# Fitting a nanobody to a loop-rich site on SSL2

A protein surface that mixes charged side chains with exposed aromatic rings poses a double problem: a binder has to cover the greasy parts without leaving nearby charges buried and unpaired. The site considered here, formed mostly by loops of Protein STRICTOSIDINE SYNTHASE-LIKE 2 (SSL2) from Arabidopsis thaliana, is such a surface.

Target sequence: EGPKHGGESMLTVQIPDFRLIPTTGALGPESFVFDFFGDGPYTGLSDGRIVKWLANESRWIDFAVTTSAREGCEGPHEHQRTEHVCGRPLGLAFDKSTGDLYIADAYMGLLKVGPTGGVATQVLPRELNEALRFTNSLDINPRTGVVYFTDSSSVYQRRNYIGAMMSGDKTGRLMKYDNTKQVTTLLSNLAFVNGVALSQNGDYLLVVETAMCRILRYWLNETSVKSQSHDNYEIFAEGLPGFPDNIKRSPRGGFWVGLNTKHSKLTKFAMSNAWLGRAALGLPVDWMKVHSVWARYNGNGMAVRLSEDSGVILEVFEGKNENKWISISEVEEKDGTLWVGSVNTPFAGMYKI

The binder is a 122-residue nanobody, with three variable loops (CDR1 to CDR3) on a conserved framework.

Starting sequence: QVQLVETGGGLVQPGGSLRLSCTASGFTFDDYAMNWVRQAPGKGLEWLSGISGSGSDTSYADSVKGRFTISRDNAKNTLYLQMNSLQPDDTAVYFCAKDSYYDFYEGYLDYWGQGTQVTVSS

Modelled complex:
């Protein structure tokens, strides 16, 4: 037919399909999980609800809430001002053996709710749960039921996260909760610890340090004698181009990491010099609001997929022009689809690859 | 086409035993984990047990641990569930389900059988 020079074109990988899915009545579908029947995703929202996507009906249904006190939580208002009363579910994971959904709620601690939903209840004894100031993320070993979770700061709650980022705070902890009903600290002195992901074989955890723009690997399957080293971890990835949030295993191998915003030379300098950050926090400036306005205009969200062996970037997700994301907290990959979340958008993204 | 056909259901008295079978076709059986799921009357789905593609790794829901045993025969493309110490609340339709992945911890259930009825009643 037409003039051809004989050769075949290079196959170009495209994302031919995407859809922005509104989260009616609330913001911030920050993380996603599917149940073991393949249904969902489930996501936590800015008003303390956890909602479930019904794919066959193209709508969200209410599944759970993280507090029973619901007066003033739903509907239009500044949800950021009410999160500490209404709850803010950030991390979600199912326990396969019970069907229960475990929840890391920033203010309400480590919670769970049965497979039919409802009001979530505390997993830990009250005193231990109240010591969690900024519960962020979790993952569950499906073979053992052990829950691994993070507390981003014992000083700064989520509503004051800029303090955790700028002050030089290193009170973050990686912990586990197991069948002995005891909470064990696995790592301490972490700088704004965030997402946690269990390896496929259960032999290590990847743990995000947002304020250090890096990810650590914590080895779980050591010899029976672990008293020889108290630092059973190594740097998995560092020098990330933005502030990492959640981390999730990819079914194609490796790990997706959401990067809320790219960092700048100014933010990197300020974070490397904690005294400058502390001085800035002392000024009569709402740094949370300054950052949110800056992020909205610059649209700097991205995500990367890292090699599980080397931590190098294999793949980058970043929107352009009208498809730019203000921030990206997570990419959950399932069946050739990327579910993209953010702490502050009124929608989730669904991208077919 | 992937097909899963369950057999072995029926009526049994409390304390009794049944063995369910699921014959698979239309895919490479040992490349995928297999699962058992049940649905009691008026209830939601309940995952019961999973087994890896080779059969080397198994897991059970707390509600059936110690009473039910999952196994597979890859030469016969057949999945089994041995159910002991059955009680009336085990009454349900039992489904065989193919996992999308080799290990039952990572995937989701992409293909289902039609189910077989198990009734525990005196």
């Amino acid at each position: 037919e037409g003039p051809k020079h004989g050769g075949e074109s290079m196959l170009t990988v495209q994302i031919p399909d995407f859809r922005l899915i509104p989260t009616t009545g609330a913001l911030g579908p920050e993380s996603f999980v599917f149940d073991f029947f393949g249904d969902g995703p489930y996501t936590g929202l800015s008003d303390g609800r956890i909602v479930k996507w019904l794919a066959n009906e193209s709508r969200w249904i209410d599944f759970a809430v993280t507090t029973s006190a619901r007066e003033g939580c739903e509907g239009p208002h500044e949800h950021q001002r009410t999160e500490h009363v209404c709850g803010r579910p950030l991390g979600l994971a199912f326990d396969k053996s019970t069907g229960d959904l475990y929840i890391a709620d920033a203010y309400m601690g480590l919670l769970k709710v049965g497979p039919t939903g409802g009001v979530a209840t505390q997993v830990l004894p009250r005193e231990l749960n109240e010591a969690l100031r900024f519960t962020n993320s979790l993952d569950i070993n499906p073979r053992t039921g052990v829950v691994y979770f993070t507390d981003s700061s014992s000083v700064y709650q989520r509503r004051n996260y800029i303090g955790a980022m700028m002050s030089g705070d290193k009170t973050g902890r990686l912990m586990k909760y197991d069948n002995t009903k005891q909470v064990t600290t696995l790592l301490s002195n972490l700088a704004f610890v965030n997402g946690v992901a269990l390896s496929q074989n259960g032999d290590y955890l990847l743990v995000v340090e947002t304020a250090m723009c890096r990810i650590l690997r914590y080895w779980l399957n050591e010899t029976s004698v672990k008293s020889q080293s108290h630092d059973n971890y190594e740097i998995f990835a560092e020098g990330l181009p933005g502030f990492p949030d959640n981390i999730k295993r990819s079914p194609r191998g490796g790990f997706w990491v959401g990067l809320n915003t790219k960092h700048s030379k100014l933010t990197k300098f300020a974070m490397s010099n904690a005294w400058l950050g502390r001085a800035a926090l002392g000024l009569p400036v709402d740094w949370m609001k300054v950052h949110s306005v800056w992020a909205r205009y610059n649209g700097n969200g991205m995500a990367v997929r890292l090699s599980e062996d080397s931590g190098v970037i294999l793949e980058v997700f970043e929107g352009k022009n009208e498809n730019k994301w203000i921030s990206i907290s997570e990419v959950e990959e399932k069946d050739g689809t990327l579910w993209v979340g953010s702490v502050n958008t009124p929608f989730a993204g669904m991208y077919k690859i | 086409q992937v097909q899963l056909v369950e057999t072995g259901g029926g009526l049994v008295q409390p304390g009794g035993s049944l063995r369910l079978s699921c014959t698979a076709s239309g895919f490479t059986f040992d490349d995928y984990a297999m699962n058992w799921v049940r649905q009691a009357p008026g209830k939601g789905l309940e995952w019961l047990s999973g087994i890896s593609g080779s059969g080397s790794d198994t897991s059970y829901a707390d509600s059936v641990k110690g009473r039910f045993t999952i196994s597979r025969d890859n030469a016969k493309n057949t999945l089994y569930l041995q159910m002991n110490s059955l009680q009336p609340d085990d009454t349900a339709v039992y489904f065989c389900a193919k996992d999308s992945y080799y290990d039952f911890y990572e995937g989701y259930l992409d293909y289902w059988g039609q189910g077989t009825q198990v009734t525990v009643s005196s």

Numbering runs sequentially along each chain and follows no antibody scheme. All structures and mutation effects described here are computed, with none measured by experiment. Each candidate is made from the parent sequence, meaning the best design so far. The first parent has no reliably predicted position on SSL2.

## Candidate 1: Leu48Val, Gly50Glu, Glu106Trp, Leu109Met

The mutations fall in the framework (Leu48Val), CDR2 (Gly50Glu) and CDR3 (Glu106Trp, Leu109Met), and the old residues have no assignable contacts. The predicted effect is neutral, with the candidate faring as poorly as its parent. Its placement stays uncertain, and nothing is kept.

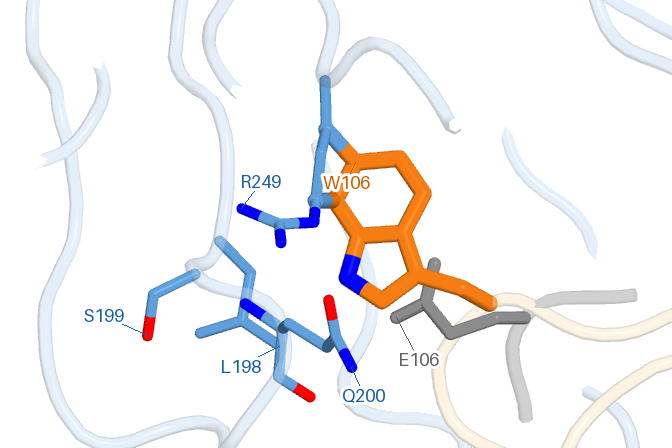
Binder Glu106Trp, with the old side chain in gray, the new one in orange, and target Leu198, Ser199, Gln200 and Arg249 in blue. Each close-up shows one of several predicted models, with close polar atoms joined by dashes; the text counts only contacts that most of the models share.

## Candidate 2: Ala61Pro, Phe104Ser

Ala61Pro restricts the framework backbone, while Phe104Ser removes an aromatic ring from CDR3. Neither old residue has a known partner. Predicted affinity is unchanged, no dependable binding mode emerges, and both mutations are dropped.

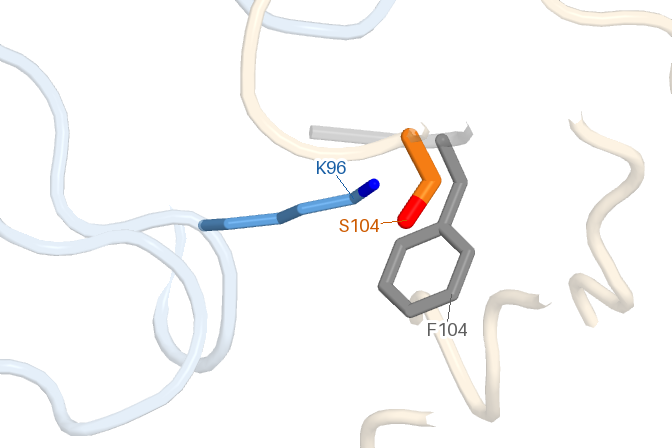
Binder Phe104Ser with target Lys96.

## Candidate 3: Thr23Ala, Gly50Glu

Thr23Ala trims a framework side chain and Gly50Glu puts an acid in CDR2, again at positions without defined contacts. The candidate scores level with the starting sequence, which remains the parent. The modelled complex is too uncertain for a chemical reading.

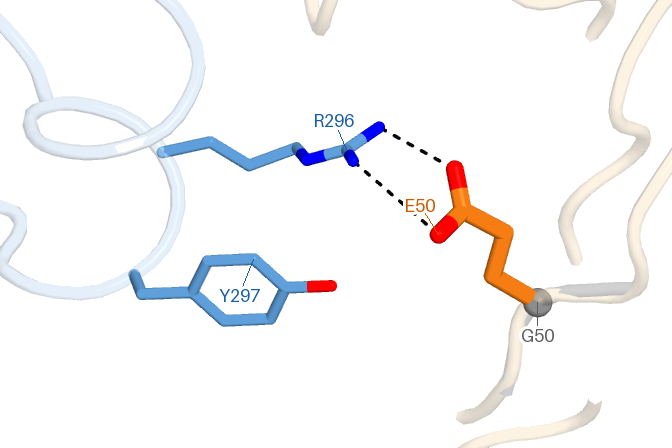
Binder Gly50Glu with target Arg296 and Tyr297, the old binder superimposed on the new pose.

## Candidate 4: Tyr102Ser, Glu106Trp

Within CDR3, whose partners are undefined, Tyr102Ser takes away a ring and Glu106Trp introduces one in place of a charge. No change in affinity is expected. The nanobody still lacks a credible placement, so the pair is set aside.

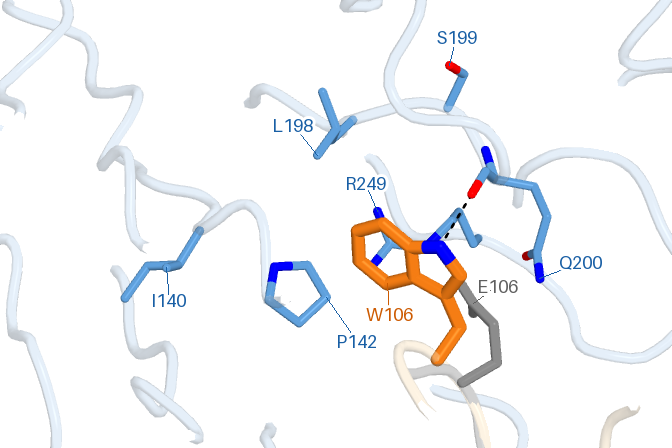
Binder Glu106Trp with target Ile140, Pro142, Leu198, Ser199, Gln200 and Arg249.

## Candidate 5: Asp30Ser, Asp31Ser, Ser59Asn

Asp30Ser and Asp31Ser strip negative charge from CDR1, and Ser59Asn adds an amide to CDR2. What the old residues touch is unknown. The prediction is as poor as before, with no trustworthy contacts to interpret, and the parent stands.

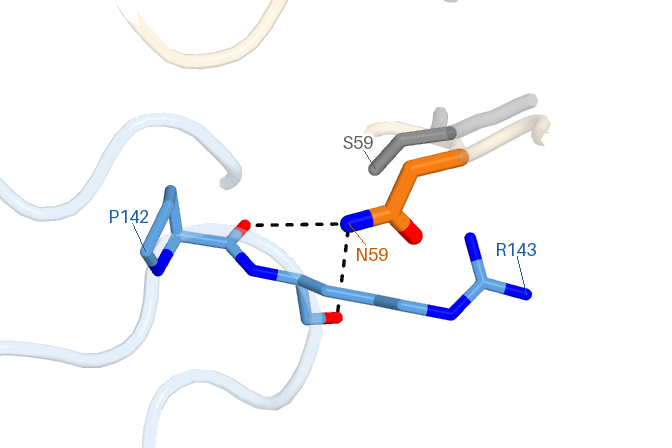
Binder Ser59Asn with target Pro142 and Arg143.

## Candidate 6: Phe104Ser, Leu109Met

Phe104Ser shrinks one CDR3 side chain, and Leu109Met swaps a branched one for a flexible thioether. Neither position has established contacts in the parent. The predicted effect is strongly positive, and both mutations enter the parent sequence.

The nanobody now has a defined placement. Its Met109 lies against target Phe36 and Phe37 and forms a main-chain hydrogen bond with the Phe36 backbone, while binder Ser104 makes a backbone hydrogen bond to target Lys96. Methionine's polarizable sulfur suits aromatic rings, and serine may let the loop approach more closely. Each mutation has appeared before, in other company, without benefit. They may therefore cooperate, although this candidate cannot divide the credit.

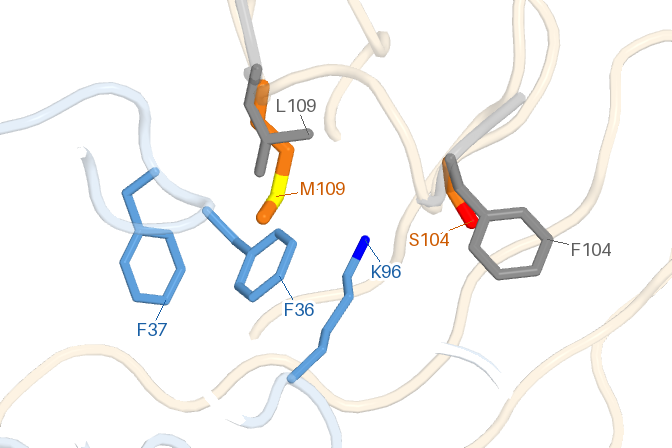
Binder Leu109Met and Phe104Ser with target Phe36, Phe37 and Lys96.

## Candidate 7: Met109Leu

Met109Leu alone reverts the CDR3 residue that rests on target Phe36 and Phe37. Predicted affinity decreases sharply, and the defined binding mode disappears.

This isolates Met109 as necessary in this background, so it stays. Leucine is similarly sized and hydrophobic, which suggests that shape matters: an unbranched chain can probably settle against the rings while leaving the backbone in position to hydrogen-bond.

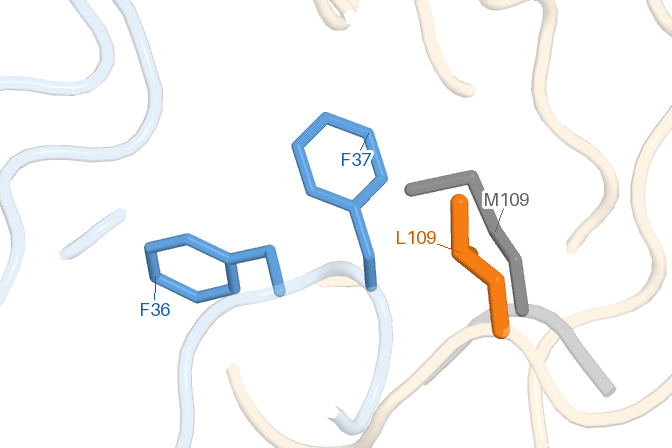
Binder Met109Leu with target Phe36 and Phe37.

## Candidate 8: Glu106Trp

Glu106Trp replaces a CDR3 acid that touches target Gln200 and forms a salt bridge with Arg249. The mutation is predicted to be harmless but brings no clear gain, and it is not kept.

The indole spreads over target Asn141, Pro142, Leu198 and Arg249. Hydrogen bonds rearrange around target Lys96 and Arg143, and binder Asp103 loses its salt bridge to Arg143. Broader packing seems roughly to repay the lost charge pairing.

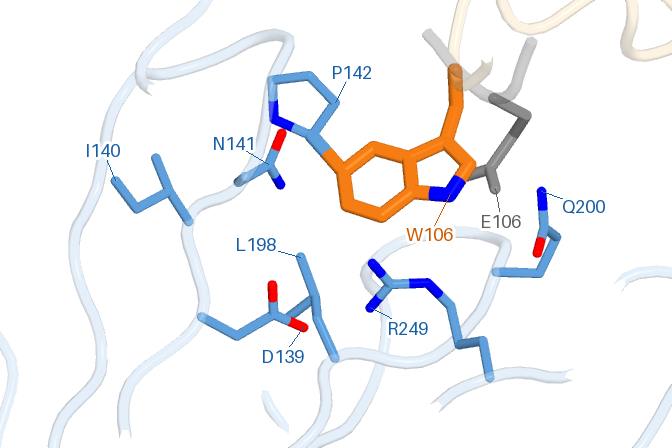
Binder Glu106Trp with target residues including Asn141, Pro142, Leu198, Gln200 and Arg249.

## Candidate 9: Gly50Glu, Ala61Pro, Asp89Glu

Gly50Glu in CDR2 joins Ala61Pro and Asp89Glu in the framework. Of the old residues, only Ala61 reaches the target, grazing Ser97. The candidate scores below the parent and is discarded.

Binder Glu50 gains a salt bridge with target Lys96, Pro61 still grazes Ser97, and Glu89 makes no lasting contact. The nanobody shifts, however, and its Asp62, Asp103 and Ser104 lose their polar links to target Ser97, Arg143 and Lys96, respectively. The new contacts apparently fail to compensate, though no single mutation can be blamed.

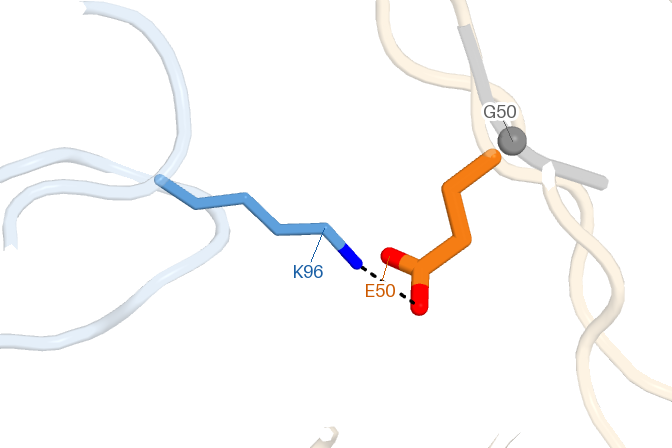
Binder Gly50Glu with target Lys96.

## Candidate 10: Gln1Glu, Asp89Glu, Tyr102Ser

Gln1Glu and Asp89Glu alter the framework, and Tyr102Ser alters CDR3. None of the old residues touches SSL2 consistently. The combination is expected to reduce affinity and is not carried forward.

Binder Ser102 only brushes target Gln200. Some contacts form elsewhere, but the links from binder Asp103 to target Arg143 and from binder Ser104 to target Lys96 break. Tyr102 might help shape CDR3, though the mutated residues' own contacts do not explain the decline.

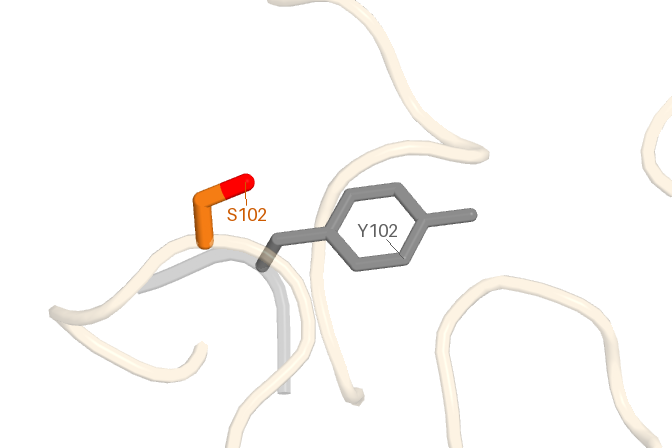
Binder Tyr102Ser, with no target residue near enough to draw.

## Candidate 11: Leu45Arg, Ser59Tyr

Leu45Arg changes a framework residue lying against target Phe37, and Ser59Tyr enlarges a CDR2 residue with no regular partner. Predicted affinity increases, making this the new parent sequence.

Binder Arg45 preserves the Phe37 contact and adds a salt bridge to target Asp39. Arginine suits such a boundary, having a hydrocarbon stem for packing and a charged tip for the acid. Binder Tyr59 merely skims target Arg143, so Arg45 is the likelier contributor, although the two are not separated here.

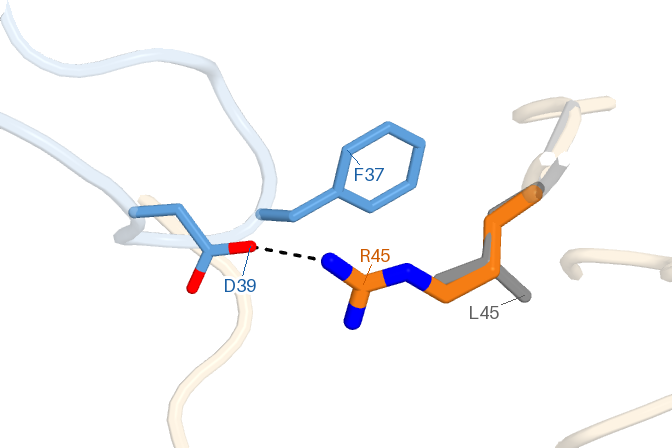
Binder Leu45Arg with target Phe37 and Asp39.

## Candidate 12: Glu106Trp

Glu106Trp is now applied to the parent carrying Arg45 and Tyr59, where Glu106 sits against target Gln200 and pairs with Arg249. The mutation is predicted to be harmful and is dropped.

Trp106 contacts target Ser199, Gln200 and Arg249 and hydrogen-bonds to the Gln200 backbone. Despite further hydrogen bonds elsewhere, the salt bridge is gone and binder Trp47 comes off target Phe37. Those losses may outweigh the gains, and the contrast with candidate 8 suggests that the surrounding sequence matters.

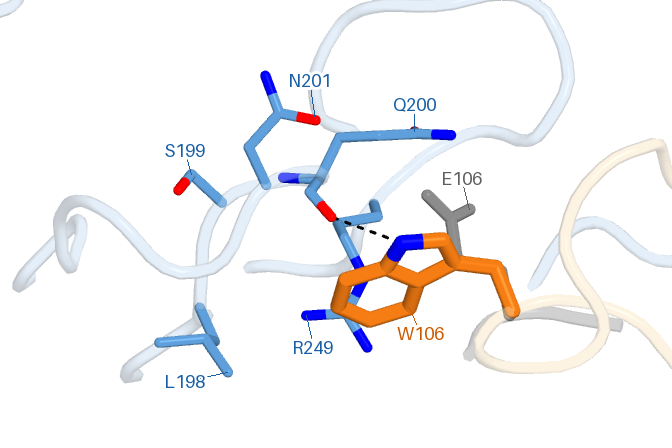
Binder Glu106Trp with target Leu198, Ser199, Gln200, Asn201 and Arg249.

## Candidate 13: Asp89Glu, Glu106Trp

Asp89Glu lengthens a framework acid outside the interface, while Glu106Trp removes the charged partner of target Arg249. The predicted effect is negative, leaving the parent unchanged.

Trp106 covers target Pro142, Leu198, Gln200 and Arg249 and again bonds to the Gln200 backbone. Binder Trp47 loses contact with target Ser97. Glu89 finds no stable partner and does not appear to offset the cost of tryptophan in this background.

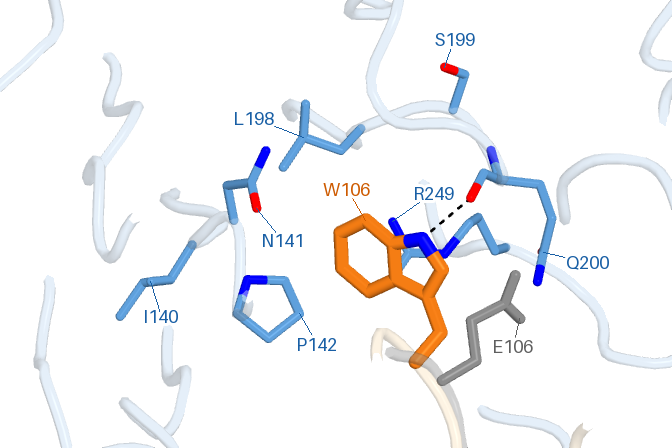
Binder Glu106Trp with target residues including Pro142, Leu198, Gln200 and Arg249.

## Candidate 14: Thr7Ser, Tyr59Thr, Glu106Trp

Thr7Ser changes a framework residue with no persistent contact, Tyr59Thr removes the ring skimming target Arg143, and Glu106Trp gives up the salt bridge to target Arg249. The candidate scores above the parent, and all three mutations are adopted.

Neither Ser7 nor Thr59 holds a target contact, and Trp106 has the same partners as in candidate 13, so contacts alone do not explain the gain. One possibility is that Trp106 is easier to accommodate when binder residue 59 is small, which also fits the neutral result with Ser59. A contribution from Ser7 cannot be excluded.

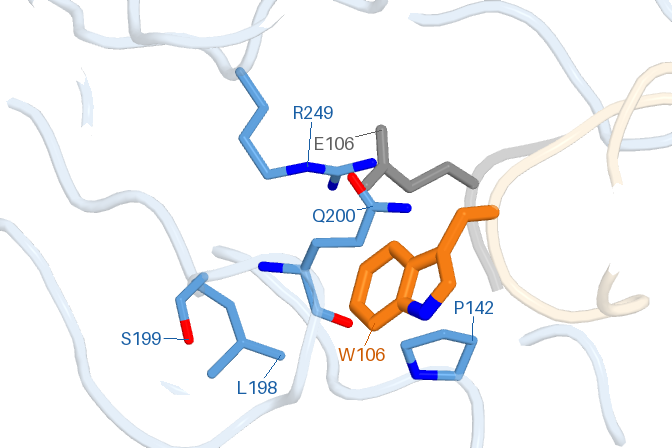
Binder Glu106Trp with target Pro142, Leu198, Ser199, Gln200 and Arg249.

## Candidate 15: Arg45Leu, Asp89Glu

Arg45Leu reverts the framework residue spanning target Phe37 and Asp39, and Asp89Glu changes one without a steady partner. A large decrease in affinity is predicted, and both are rejected.

Leu45 still touches Phe37 but cannot pair with Asp39, while Glu89 remains unengaged. The missing salt bridge is the most plausible cause, in agreement with candidate 11, though Asp89Glu is never tested alone.

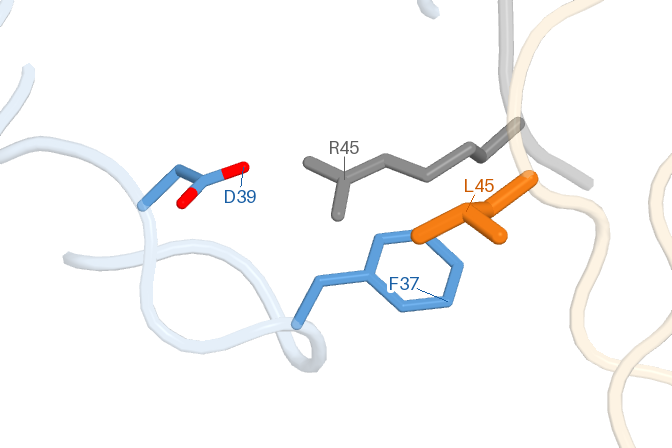
Binder Arg45Leu with target Phe37 and Asp39.

## The resulting design and what SSL2 favors

Candidate 14 is the best overall, differing from the start by Thr7Ser, Leu45Arg, Ser59Thr, Phe104Ser, Glu106Trp and Leu109Met. It scores far above the starting sequence, and its interface is predicted with moderate confidence.

Final sequence: QVQLVESGGGLVQPGGSLRLSCTASGFTFDDYAMNWVRQAPGKGREWLSGISGSGSDTTYADSVKGRFTISRDNAKNTLYLQMNSLQPDDTAVYFCAKDSYYDSYWGYMDYWGQGTQVTVSS

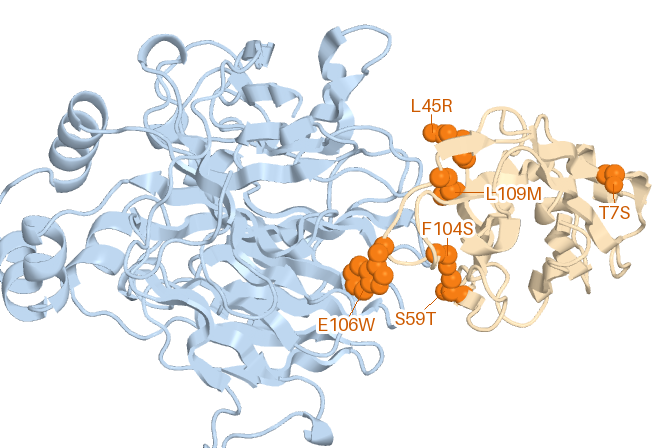
The final complex, with the target in pale blue, the binder in pale orange, and side chains that differ from the start as orange spheres.

The predictions favor a binder that encloses target Phe37 with both CDR3 and framework residues. The clearest preference is for a flexible methionine at binder position 109, which also engages target Phe36. Next comes arginine at position 45, long enough to touch Phe37 and pair with target Asp39. Binder Val37, Trp47 and Trp112 complete this hydrophobic cover, though they are never varied.

The rest of CDR3 combines a small serine at 104, backbone-bonded to target Lys96, with aromatics able to both pack and hydrogen-bond. Binder Tyr101, Tyr105 and Tyr108 bond to target Gln200, Arg143 and Asp335, respectively. Position 106 accepts glutamate for charge pairing with target Arg249 or tryptophan for broader packing, but tryptophan comes out ahead only alongside Thr59 and Ser7. Outside CDR3, binder Asp57 pairs with target Arg143, and the backbone of binder Asp62 bonds to that of target Ser97.

The predictions argue against leucine at binder positions 109 and 45, and against adding a salt bridge at the expense of established polar contacts. They also favor judging a mutation in its current background, since the same side chain can fare differently as the sequence around it changes.